The target was the response regulatory domain of the probable cyclic di-GMP phosphodiesterase VC_1348 from Vibrio cholerae serotype O1.

Target sequence: TILIVDDSPDNIAFMSQGLAQYYRIKAARSGKVALEILAQYPIDLVLLDIVMPEMSGYEVINQIKHNPHTEHIPVIFLTGKSNPEDEQLGFELGAVDYVFKPVSIPLLKSRVHTHL

Starting binder sequence: MSEEEEKEILEEAKKVFKEYFKEYAEKNGIKEIEAKIENGYLEVIFKRENPPTFILTFEEFEELKKELKERQ

The two are predicted to dock like this:
């Protein structure tokens, strides 16, 4: 099961269309809901948007990696901008990869496959 | 929340998601959308094999409704 976390429902739908053929999908528009899903459902990989209202993707991954029950779950960030300092922060927080927006579905599928 | 309010929200959620994601549903042959409230969250399920499930707060649902109006 793949958890997609993005505050844009259109982005969720786009990624779901590309991935649901191969994987079960859960989707959340916020970090708060994403963390609740992780507490209630078995999740194998998280696609996590960095820029979200209220709780950023950085806060979400921090909580994922500091919880013994979820710390093993690979997290791939979705980012609209490339900034070396932001990339370094993401990997220091425990992300395994990045995918840049606009999302390439073939690339997304490859990254998800690699980290599963 | 009353049973009447819950029922109204669930029917509205099915209508809103059906309209907002009309293209996605048509491309994927999705004919049925289910909605329920679980642990205080709204869950909207696009019925198919490997059903994608959106989980959202009621506030997030209200925001989605506003977004749909703005698209029209």
């Amino acid at each position: 099961t793949i958890l997609i976390v993005d505050d844009s429902p259109d982005n969720i739908a786009f990624m779901s269309q590309g991935l649901a053929q191969y994987y079960r999908i859960k989707a959340a528009r916020s970090g708060k809901v994403a963390l609740e899903i992780l507490a209630q459902y078995p999740i194998d990989l998280v696609l996590l948007d960095i820029v979200m209202p209220e709780m950023s993707g950085y806060e979400v991954i921090n909580q994922i990696k500091h919880n013994p029950h979820t710390e093993h779950i690979p997290v791939i960030f979705l980012t609209g901008k490339s900034n070396p300092e932001d990339e370094q922060l993401g990997f220091e927080l425990g992300a395994v990869d990045y995918v840049f927006k606009p999302v390439s579905i073939p690339l997304l599928k490859s990254r998800v496959h690699t980290h599963l | 929340m009353s049973e009447e309010e819950e029922k109204e929200i669930l029917e509205e959620a099915k209508k809103v998601f059906k309209e907002y994601f009309k293209e996605y549903a048509e491309k994927n042959g999705i004919k049925e959308i289910e909605a329920k409230i679980e642990n205080g969250y709204l869950e909207v399920i696009f019925k198919r094999e490997n059903p994608p499930t959106f989980i959202l707060t009621f506030e997030e649902f209200e925001e989605l409704k506003k977004e749909l109006k703005e698209r029209q």

All structures and binding outcomes described here came from prediction, and none was measured.

The first variant introduced P52W into strand 3 of the binder, where Pro52 had only grazed target Ala20 and Ile25. The predicted effect was positive, and the variant became the template, the best design so far on which further mutations were made. Trp52 lay against target Ile12, Ala13, Ser16, Ile25 and Ala27 and hydrogen-bonded to Ser16. The indole probably covered a largely nonpolar patch between helix and strand that proline was too small to fill.

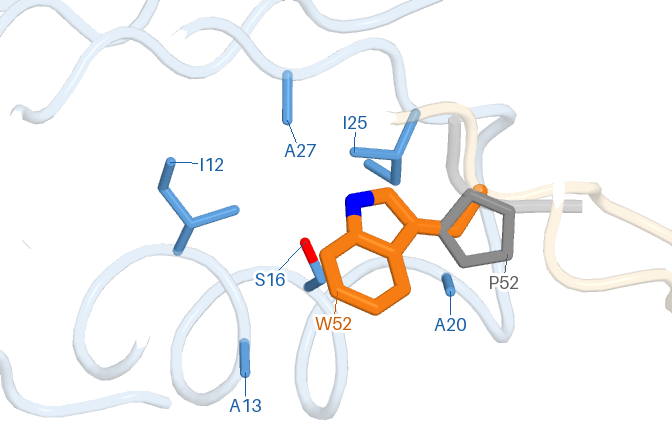
P52W beside target Ile12, Ala13, Ser16, Ile25 and Ala27, with the old side chain gray, the new one orange and target residues blue. These views use one predicted model apiece and draw its polar contacts as dashes; the description keeps to bonds found in a majority of the models.

N39Q, E60I and L64R were made together. Binder loop residue Asn39 had hydrogen-bonded to target Gln40, while in helix 2 Glu60 had bonded to target Ser30 and Leu64 had rested on Pro9. This variant ranked far lower and could not be placed reliably on the target. Isoleucine has no side-chain hydrogen-bonding group, and Arg64 may have brought positive charge near target Arg29, but neither explanation could be checked.

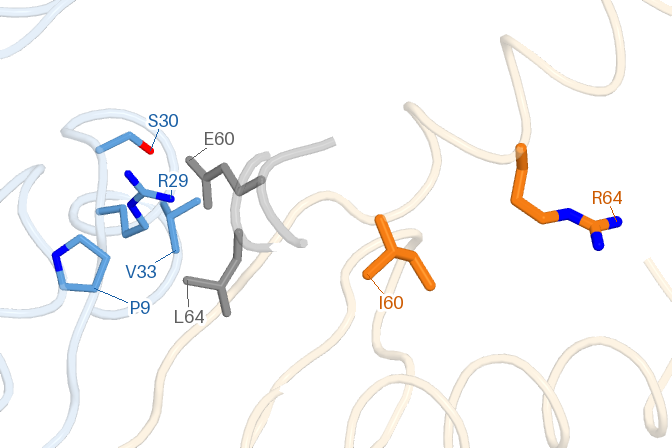
L64R and E60I laid onto the template's pose, with target Pro9, Arg29, Ser30 and Val33.

The next variant combined K27L in helix 1 with N50Y and P51L in the loop before strand 3. Binder Lys27 had brushed target Gln17, Asn50 had bonded to the backbone of target Ala20 and Gln21, and Pro51 had met target Arg24 and formed a backbone bond with Ile25. A much weaker binder was expected. Tyr50 only leaned on Ala20 and Gln21, Leu51 scarcely reached Ala20, and Leu27 had no persistent contact. Loss of the loop's hydrogen bonds was a plausible cause.

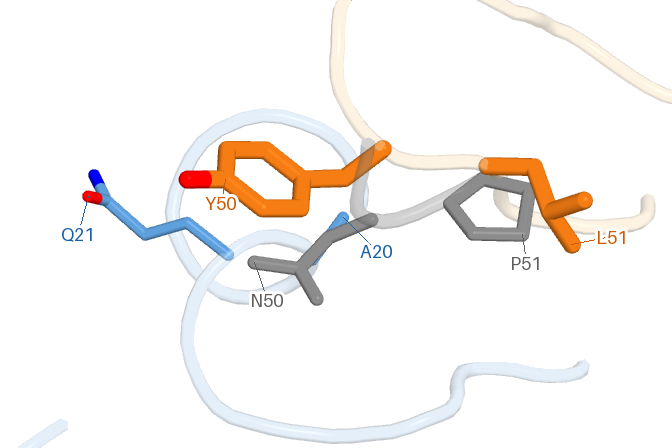
N50Y and P51L near target Ala20 and Gln21, with the template laid onto the variant's pose.

E38Q, E49H and L56A altered binder residues at the margin: Glu38 and Leu56 had lightly touched target Tyr41 and Val33, respectively, and Glu49 had no regular partner. The ranking was essentially unchanged, and the template was kept. The replacements remained peripheral. Binder Arg71 lost its salt bridge to target Asp10, suggesting that this pair contributed little.

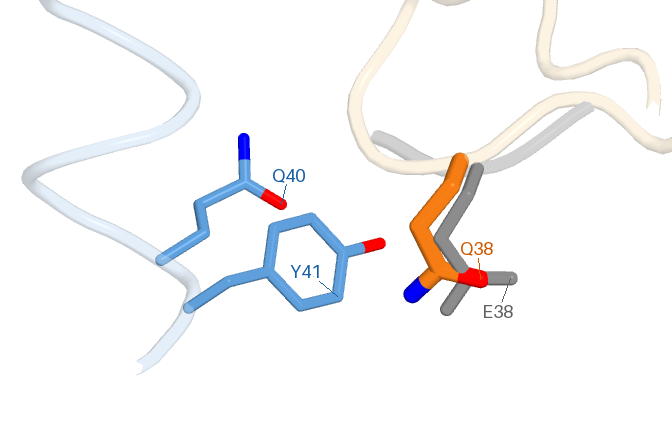
E38Q next to target Gln40 and Tyr41.

L64I alone changed the helix 2 leucine that sat against target Pro9. Its predicted effect was neutral, and it was not adopted. Ile64 contacted target Arg29 instead, while binder Phe54 lost contact with that arginine. The two similarly sized hydrophobic side chains appeared interchangeable in this setting.

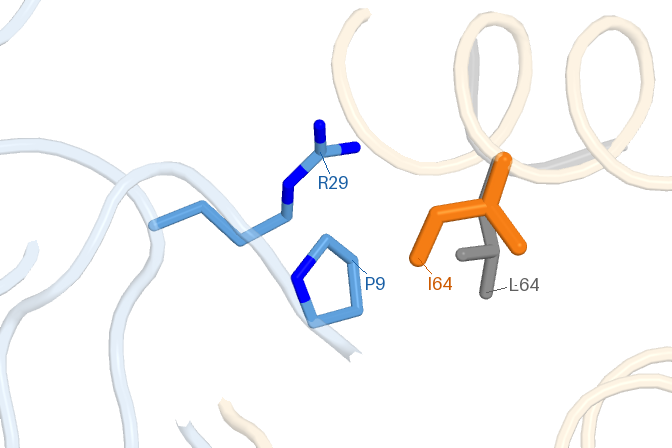
L64I with target Pro9 and Arg29.

K27E reversed the charge of the binder lysine at the edge of target Gln17. The variant ranked about level with the template, which stayed in place. Glu27 formed a hydrogen bond to Gln17, but a bond at the rim must compete with water and may have offered little net gain.

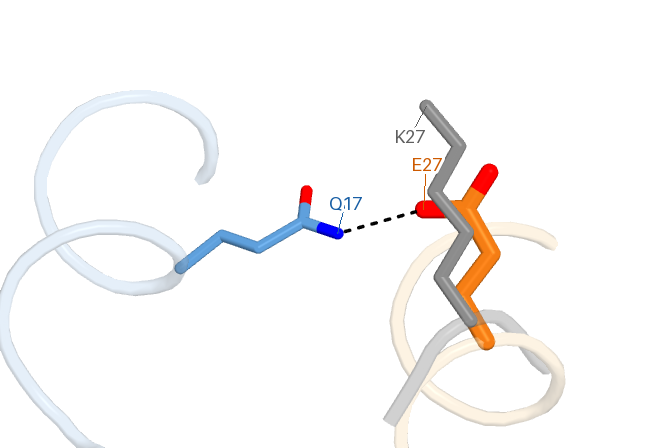
K27E beside target Gln17.

E49D, P51V and I55M followed. Binder Glu49 had no stable contact, Pro51 had touched target Arg24, and Ile55 in strand 3 had packed against target Val33, Ile37 and Tyr41. The predicted effect was strongly negative. Val51 and Met55 preserved the backbone bonds to target Ile25 and Ala27, but Val51 left Arg24 and Met55 exchanged Tyr41 for Glu36. Replacing a rigid proline and a branched strand residue with more flexible ones may have loosened this segment.

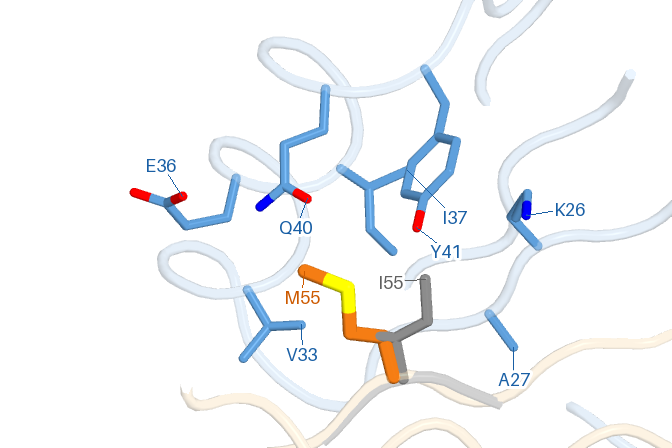
I55M among target Ala27, Val33, Glu36, Ile37 and Tyr41.

Another variant carried N28T, N39Q and E67W. Binder Asn28 had skimmed target Gln17, Asn39 had bonded to Gln40, and Glu67 in helix 2 had formed a salt bridge with target Arg29. It ranked lower than the template. Thr28 and Gln39 kept similar partners, whereas Trp67 made only slight contact with target Asp10. The missing salt bridge was the most evident cost, although it was not tested separately.

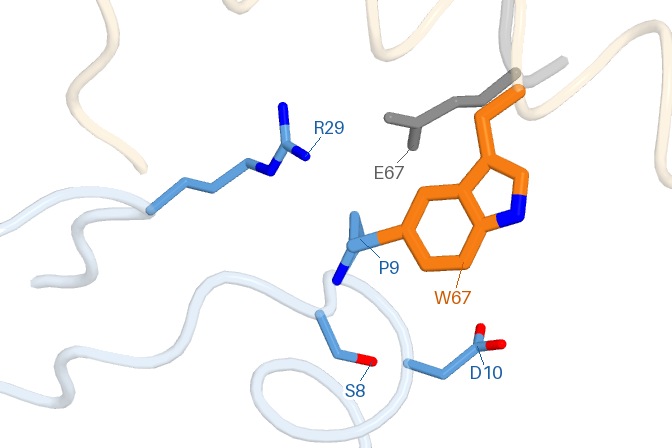
E67W near target Pro9, Asp10 and Arg29.

Y24F, E43H and F58P were introduced together. Tyr24 in binder helix 1 had lain against target Ser16 and Gln17, Glu43 in strand 2 had hydrogen-bonded to target Tyr41, and Phe58 in helix 2 had no lasting contact. The variant was expected to be a stronger binder and became the template. Phe24 additionally reached target Ala20, His43 packed against the target tyrosine, and binder Glu38 took over the hydrogen bond to it. Pro58 stayed off the interface. Removing the hydroxyl may have helped ring 24 settle on the target helix, but the gain belonged to the set.

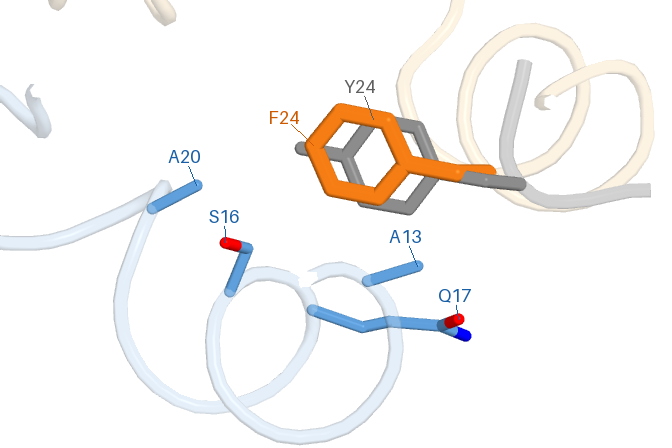
Y24F against target Ala13, Ser16, Gln17 and Ala20.

F24Y, K27R and T53P were then applied. Binder Phe24 had covered target Ser16, Gln17 and Ala20, Lys27 had touched Gln17, and the Thr53 backbone had paired with target Ile25 and Ala27. The ranking fell sharply, and no dependable pose emerged. Proline lacks a backbone NH and probably disrupted the pairing of binder and target strands, though the restored hydroxyl at position 24 may also have contributed.

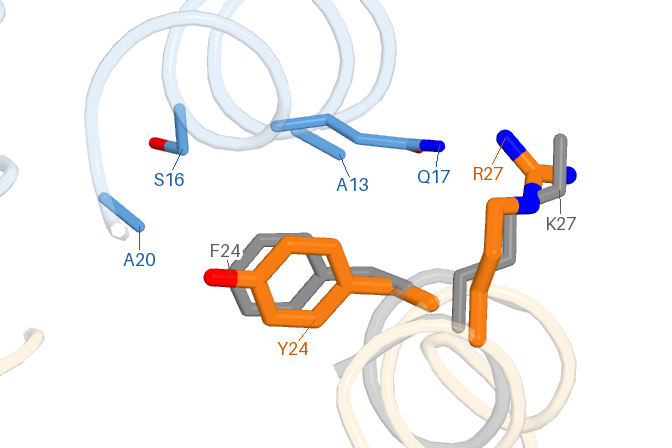
F24Y and K27R laid onto the template's pose, with target Ser16, Gln17 and Ala20.

K18R, Y20F and T57S were all conservative. In binder helix 1, Lys18 had no steady partner and Tyr20 had rested on target Pro9, while loop residue Thr57 had just reached target Val33. This variant ranked higher, and all three mutations entered the template. Phe20 still packed on Pro9, and the other two positions remained marginal, so the contacts did not explain the gain.

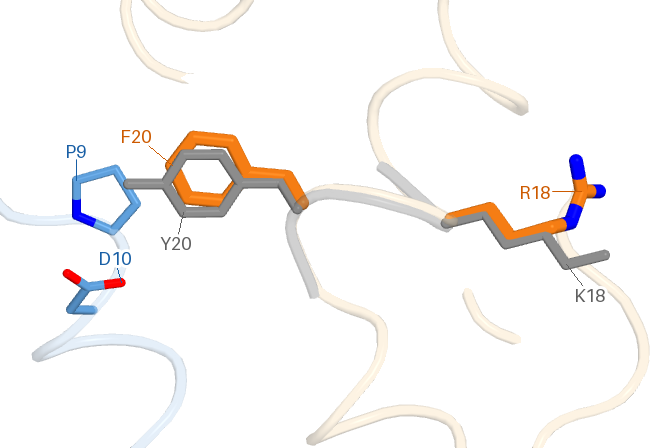
Y20F and K18R, shown with target Pro9 and Asp10.

E6K and I9K, at helix 1 positions away from the target, were combined with L64I at the binder's contact with target Pro9. The predicted effect was negative. Ile64 touched both Pro9 and Arg29 of the target, and binder Phe24 lost target Ala20. Because L64I alone had been neutral, the lysines were the likelier cause, perhaps through added positive charge or poorer packing within the binder.

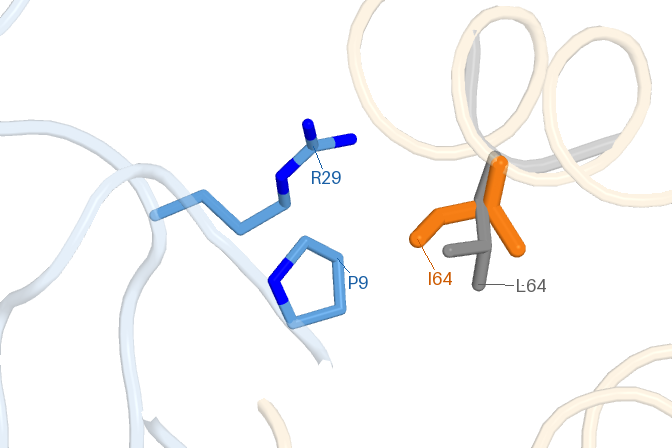
L64I alongside target Pro9 and Arg29.

The next set was F21L, Y41F and E60Q. Phe21 in binder helix 1 had covered target Pro9 and Ala13, binder Tyr41 in strand 2 had met target Val33 and Glu36, and Glu60 had bonded to target Ser30. The result was expected to bind far more weakly. Phe41 and Gln60 retained those contacts, but Leu21 lost Pro9 and hardly reached Ala13, and binder Phe24 and Lys27 also lost contacts. Leucine may have been too small to support helix 1 against the target.

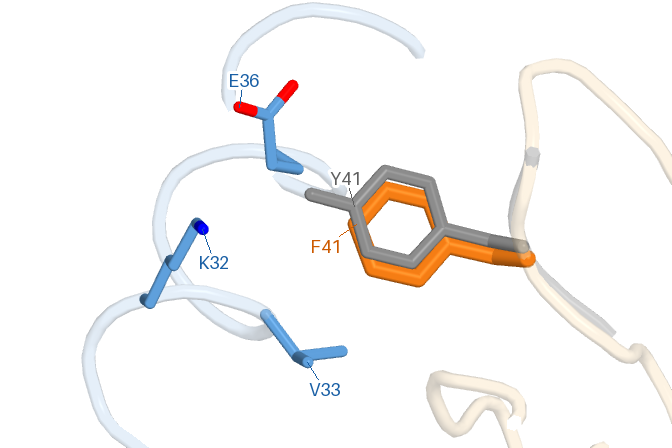
Y41F beside target Lys32, Val33 and Glu36.

F54Y, I55V and E67K affected strand 3 and helix 2. Binder Phe54 had packed against target Ile12, Ala27 and Arg29, Ile55 against Val33 and Ile37, and Glu67 had paired with Arg29. The predicted effect was large and negative. Lys67 placed a positive charge close to the target arginine, Tyr54 lost Ala27, and Val55 kept its partners. Repulsion in place of a salt bridge was a likely contributor, consistent with the earlier variant containing Trp67.

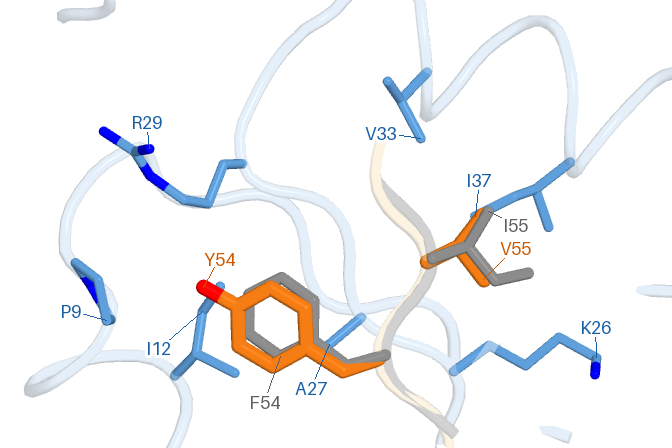
I55V and F54Y with target Ile12, Ala27, Arg29, Val33 and Ile37.

R48G, L64I and E70A formed the next variant. Binder loop residue Arg48 had touched target Ala20 and bonded to its backbone, Leu64 had contacted target Pro9, and Glu70 in helix 2 had no consistent partner. The variant ranked higher and replaced the template. Gly48 and Ala70 made no regular contacts, and Ile64 stayed on Pro9. Binder Phe24 moved from target Ser16 and Ala20 to Ala13 and Phe14, and Asn28 met target Gln17. This more hydrophobic seat for Phe24 may have explained the gain, though no single mutation could be credited.

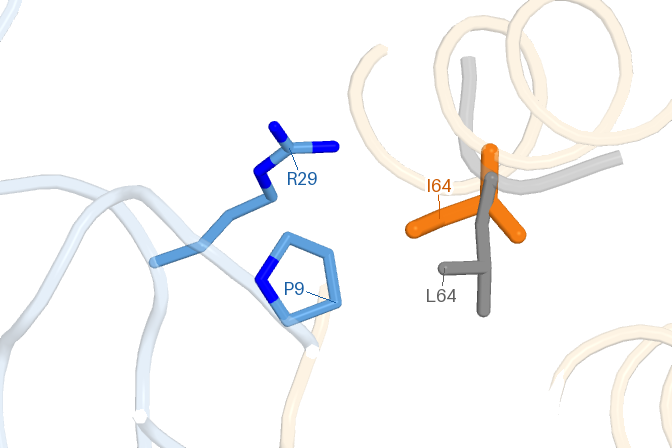
L64I in the vicinity of target Pro9 and Arg29.

F24Y alone added a hydroxyl to the binder ring lying on target Ala13, Phe14 and Gln17. It ranked far below the template. Tyr24 hydrogen-bonded to the Ala13 backbone but lost contact with Phe14. The new bond apparently did not compensate for the lost aromatic packing and the cost of taking a polar group out of water.

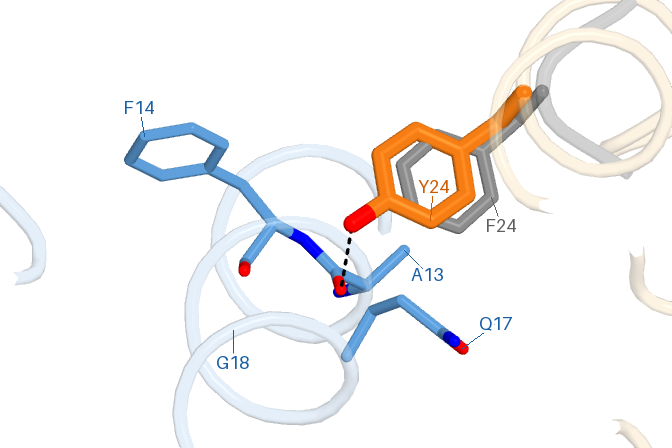
F24Y against target Ala13, Phe14 and Gln17.

F24Y was also combined with W52F and E60Q. Besides the Phe24 contacts, these involved binder Trp52, which had spanned target Ile12, Ala13, Ser16, Ala20 and Ile25 and bonded to Gln17, and Glu60, which had met target Arg29 and Ser30. The predicted effect was markedly negative. Tyr24 left Ala13 and Phe14, Phe52 lost Ala13, Ala20 and the hydrogen bond, and Gln60 still bonded to Ser30. The smaller ring at position 52 may have added to the loss, but F24Y had been highly unfavorable by itself.

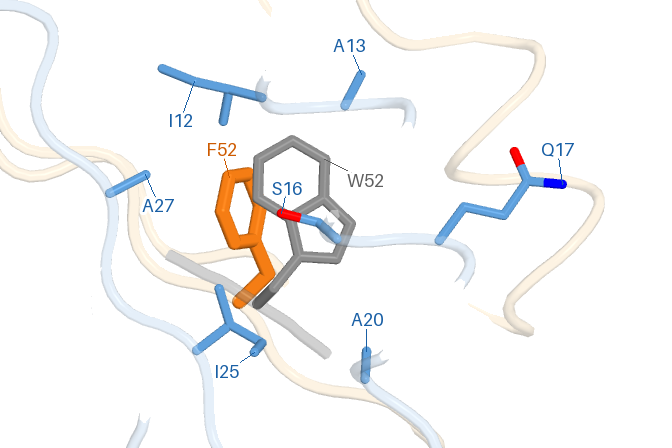
W52F with target Ile12, Ala13, Ser16, Gln17, Ala20 and Ile25.

F20Y, F21W and I64L changed three binder residues touching target Pro9, with Phe21 also reaching Ala13. A considerably weaker binder was predicted. All three kept their partners, and Trp21 added a hydrogen bond to target Asp10, so the contacts offered no clear explanation. Tyr20 and Leu64 had been present in earlier templates, which left crowding by the larger Trp21 as one possibility.

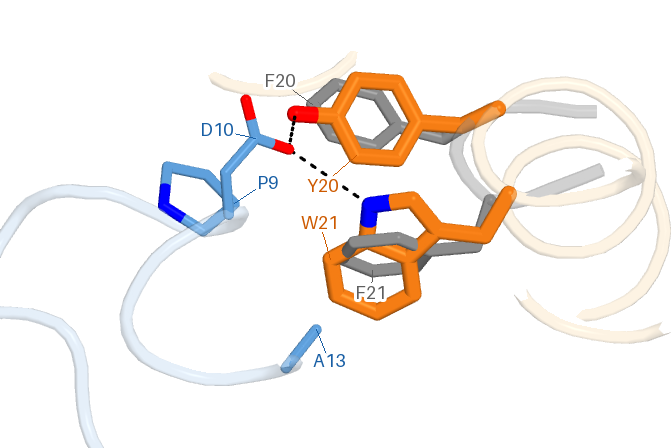
F21W and F20Y around target Pro9, Asp10 and Ala13.

F20M, F24N and N50H replaced the binder residues resting, respectively, on target Pro9, on Ala13, Phe14 and Gln17, and on Ala20 and Gln21. The variant ranked much lower. Met20 and His50 preserved their contacts, but Asn24 made only a hydrogen bond to Gln17, and binder Trp52 lost its own bond to that residue. As with tyrosine, a polar interaction at position 24 seemed a poor substitute for packing against Phe14.

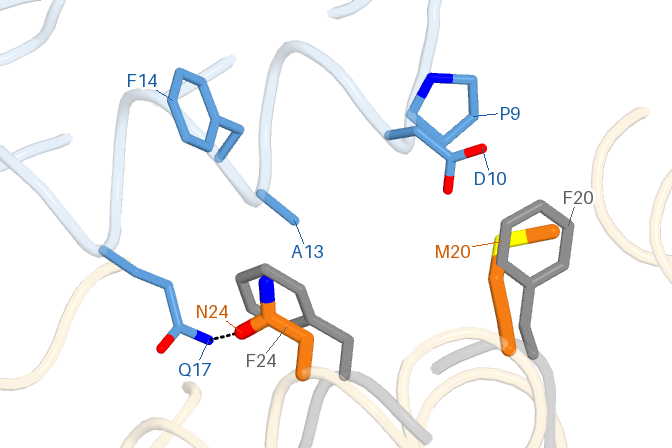
F24N and F20M with target Pro9, Ala13, Phe14 and Gln17.

The best design carried K18R, Y20F, Y24F, E43H, R48G, P52W, T57S, F58P, L64I and E70A. It ranked far higher than the starting binder, and its interface was predicted with confidence.

Final binder sequence: MSEEEEKEILEEAKKVFREFFKEFAEKNGIKEIEAKIENGYLHVIFKGENPWTFILSPEEFEEIKKELKARQ

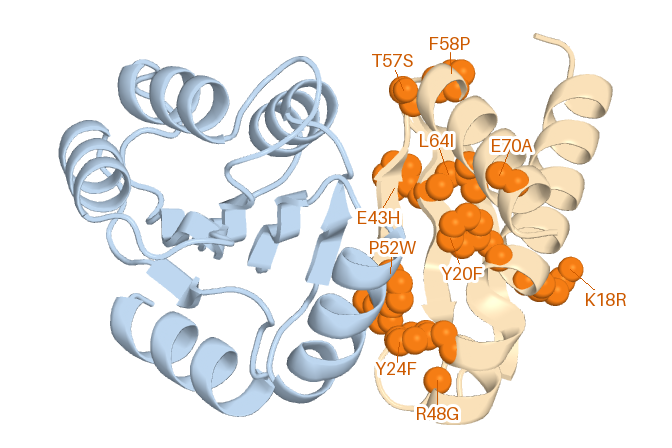
The final complex, with the target pale blue, the binder pale orange and side chains that differ from the start as orange spheres.

Overall, the predictions favored a binder that paired its strand 3 backbone, at Thr53 and Ile55, with target Ile25 and Ala27 and covered the adjacent target helix with aromatic rings. Single mutations gave the clearest support to tryptophan at binder position 52, over target Ile12, Ala13, Ser16 and Ile25, and phenylalanine at 24, against target Ala13 and Phe14. Combined mutations suggested keeping phenylalanines at 20 and 21 on target Pro9, Phe54 on target Ile12, Ile55 on target Ile37, Asn50 and Pro51 in the loop, and glutamates at 60 and 67 facing target Ser30 and Arg29. Position 64 accepted leucine or isoleucine.

The predictions argued against polar groups at binder position 24 and, less directly, against proline at 53, a smaller or larger residue at 21, and positive charge near target Arg29. An added hydrogen bond was not enough to improve predicted binding, particularly when it came at the expense of hydrophobic packing.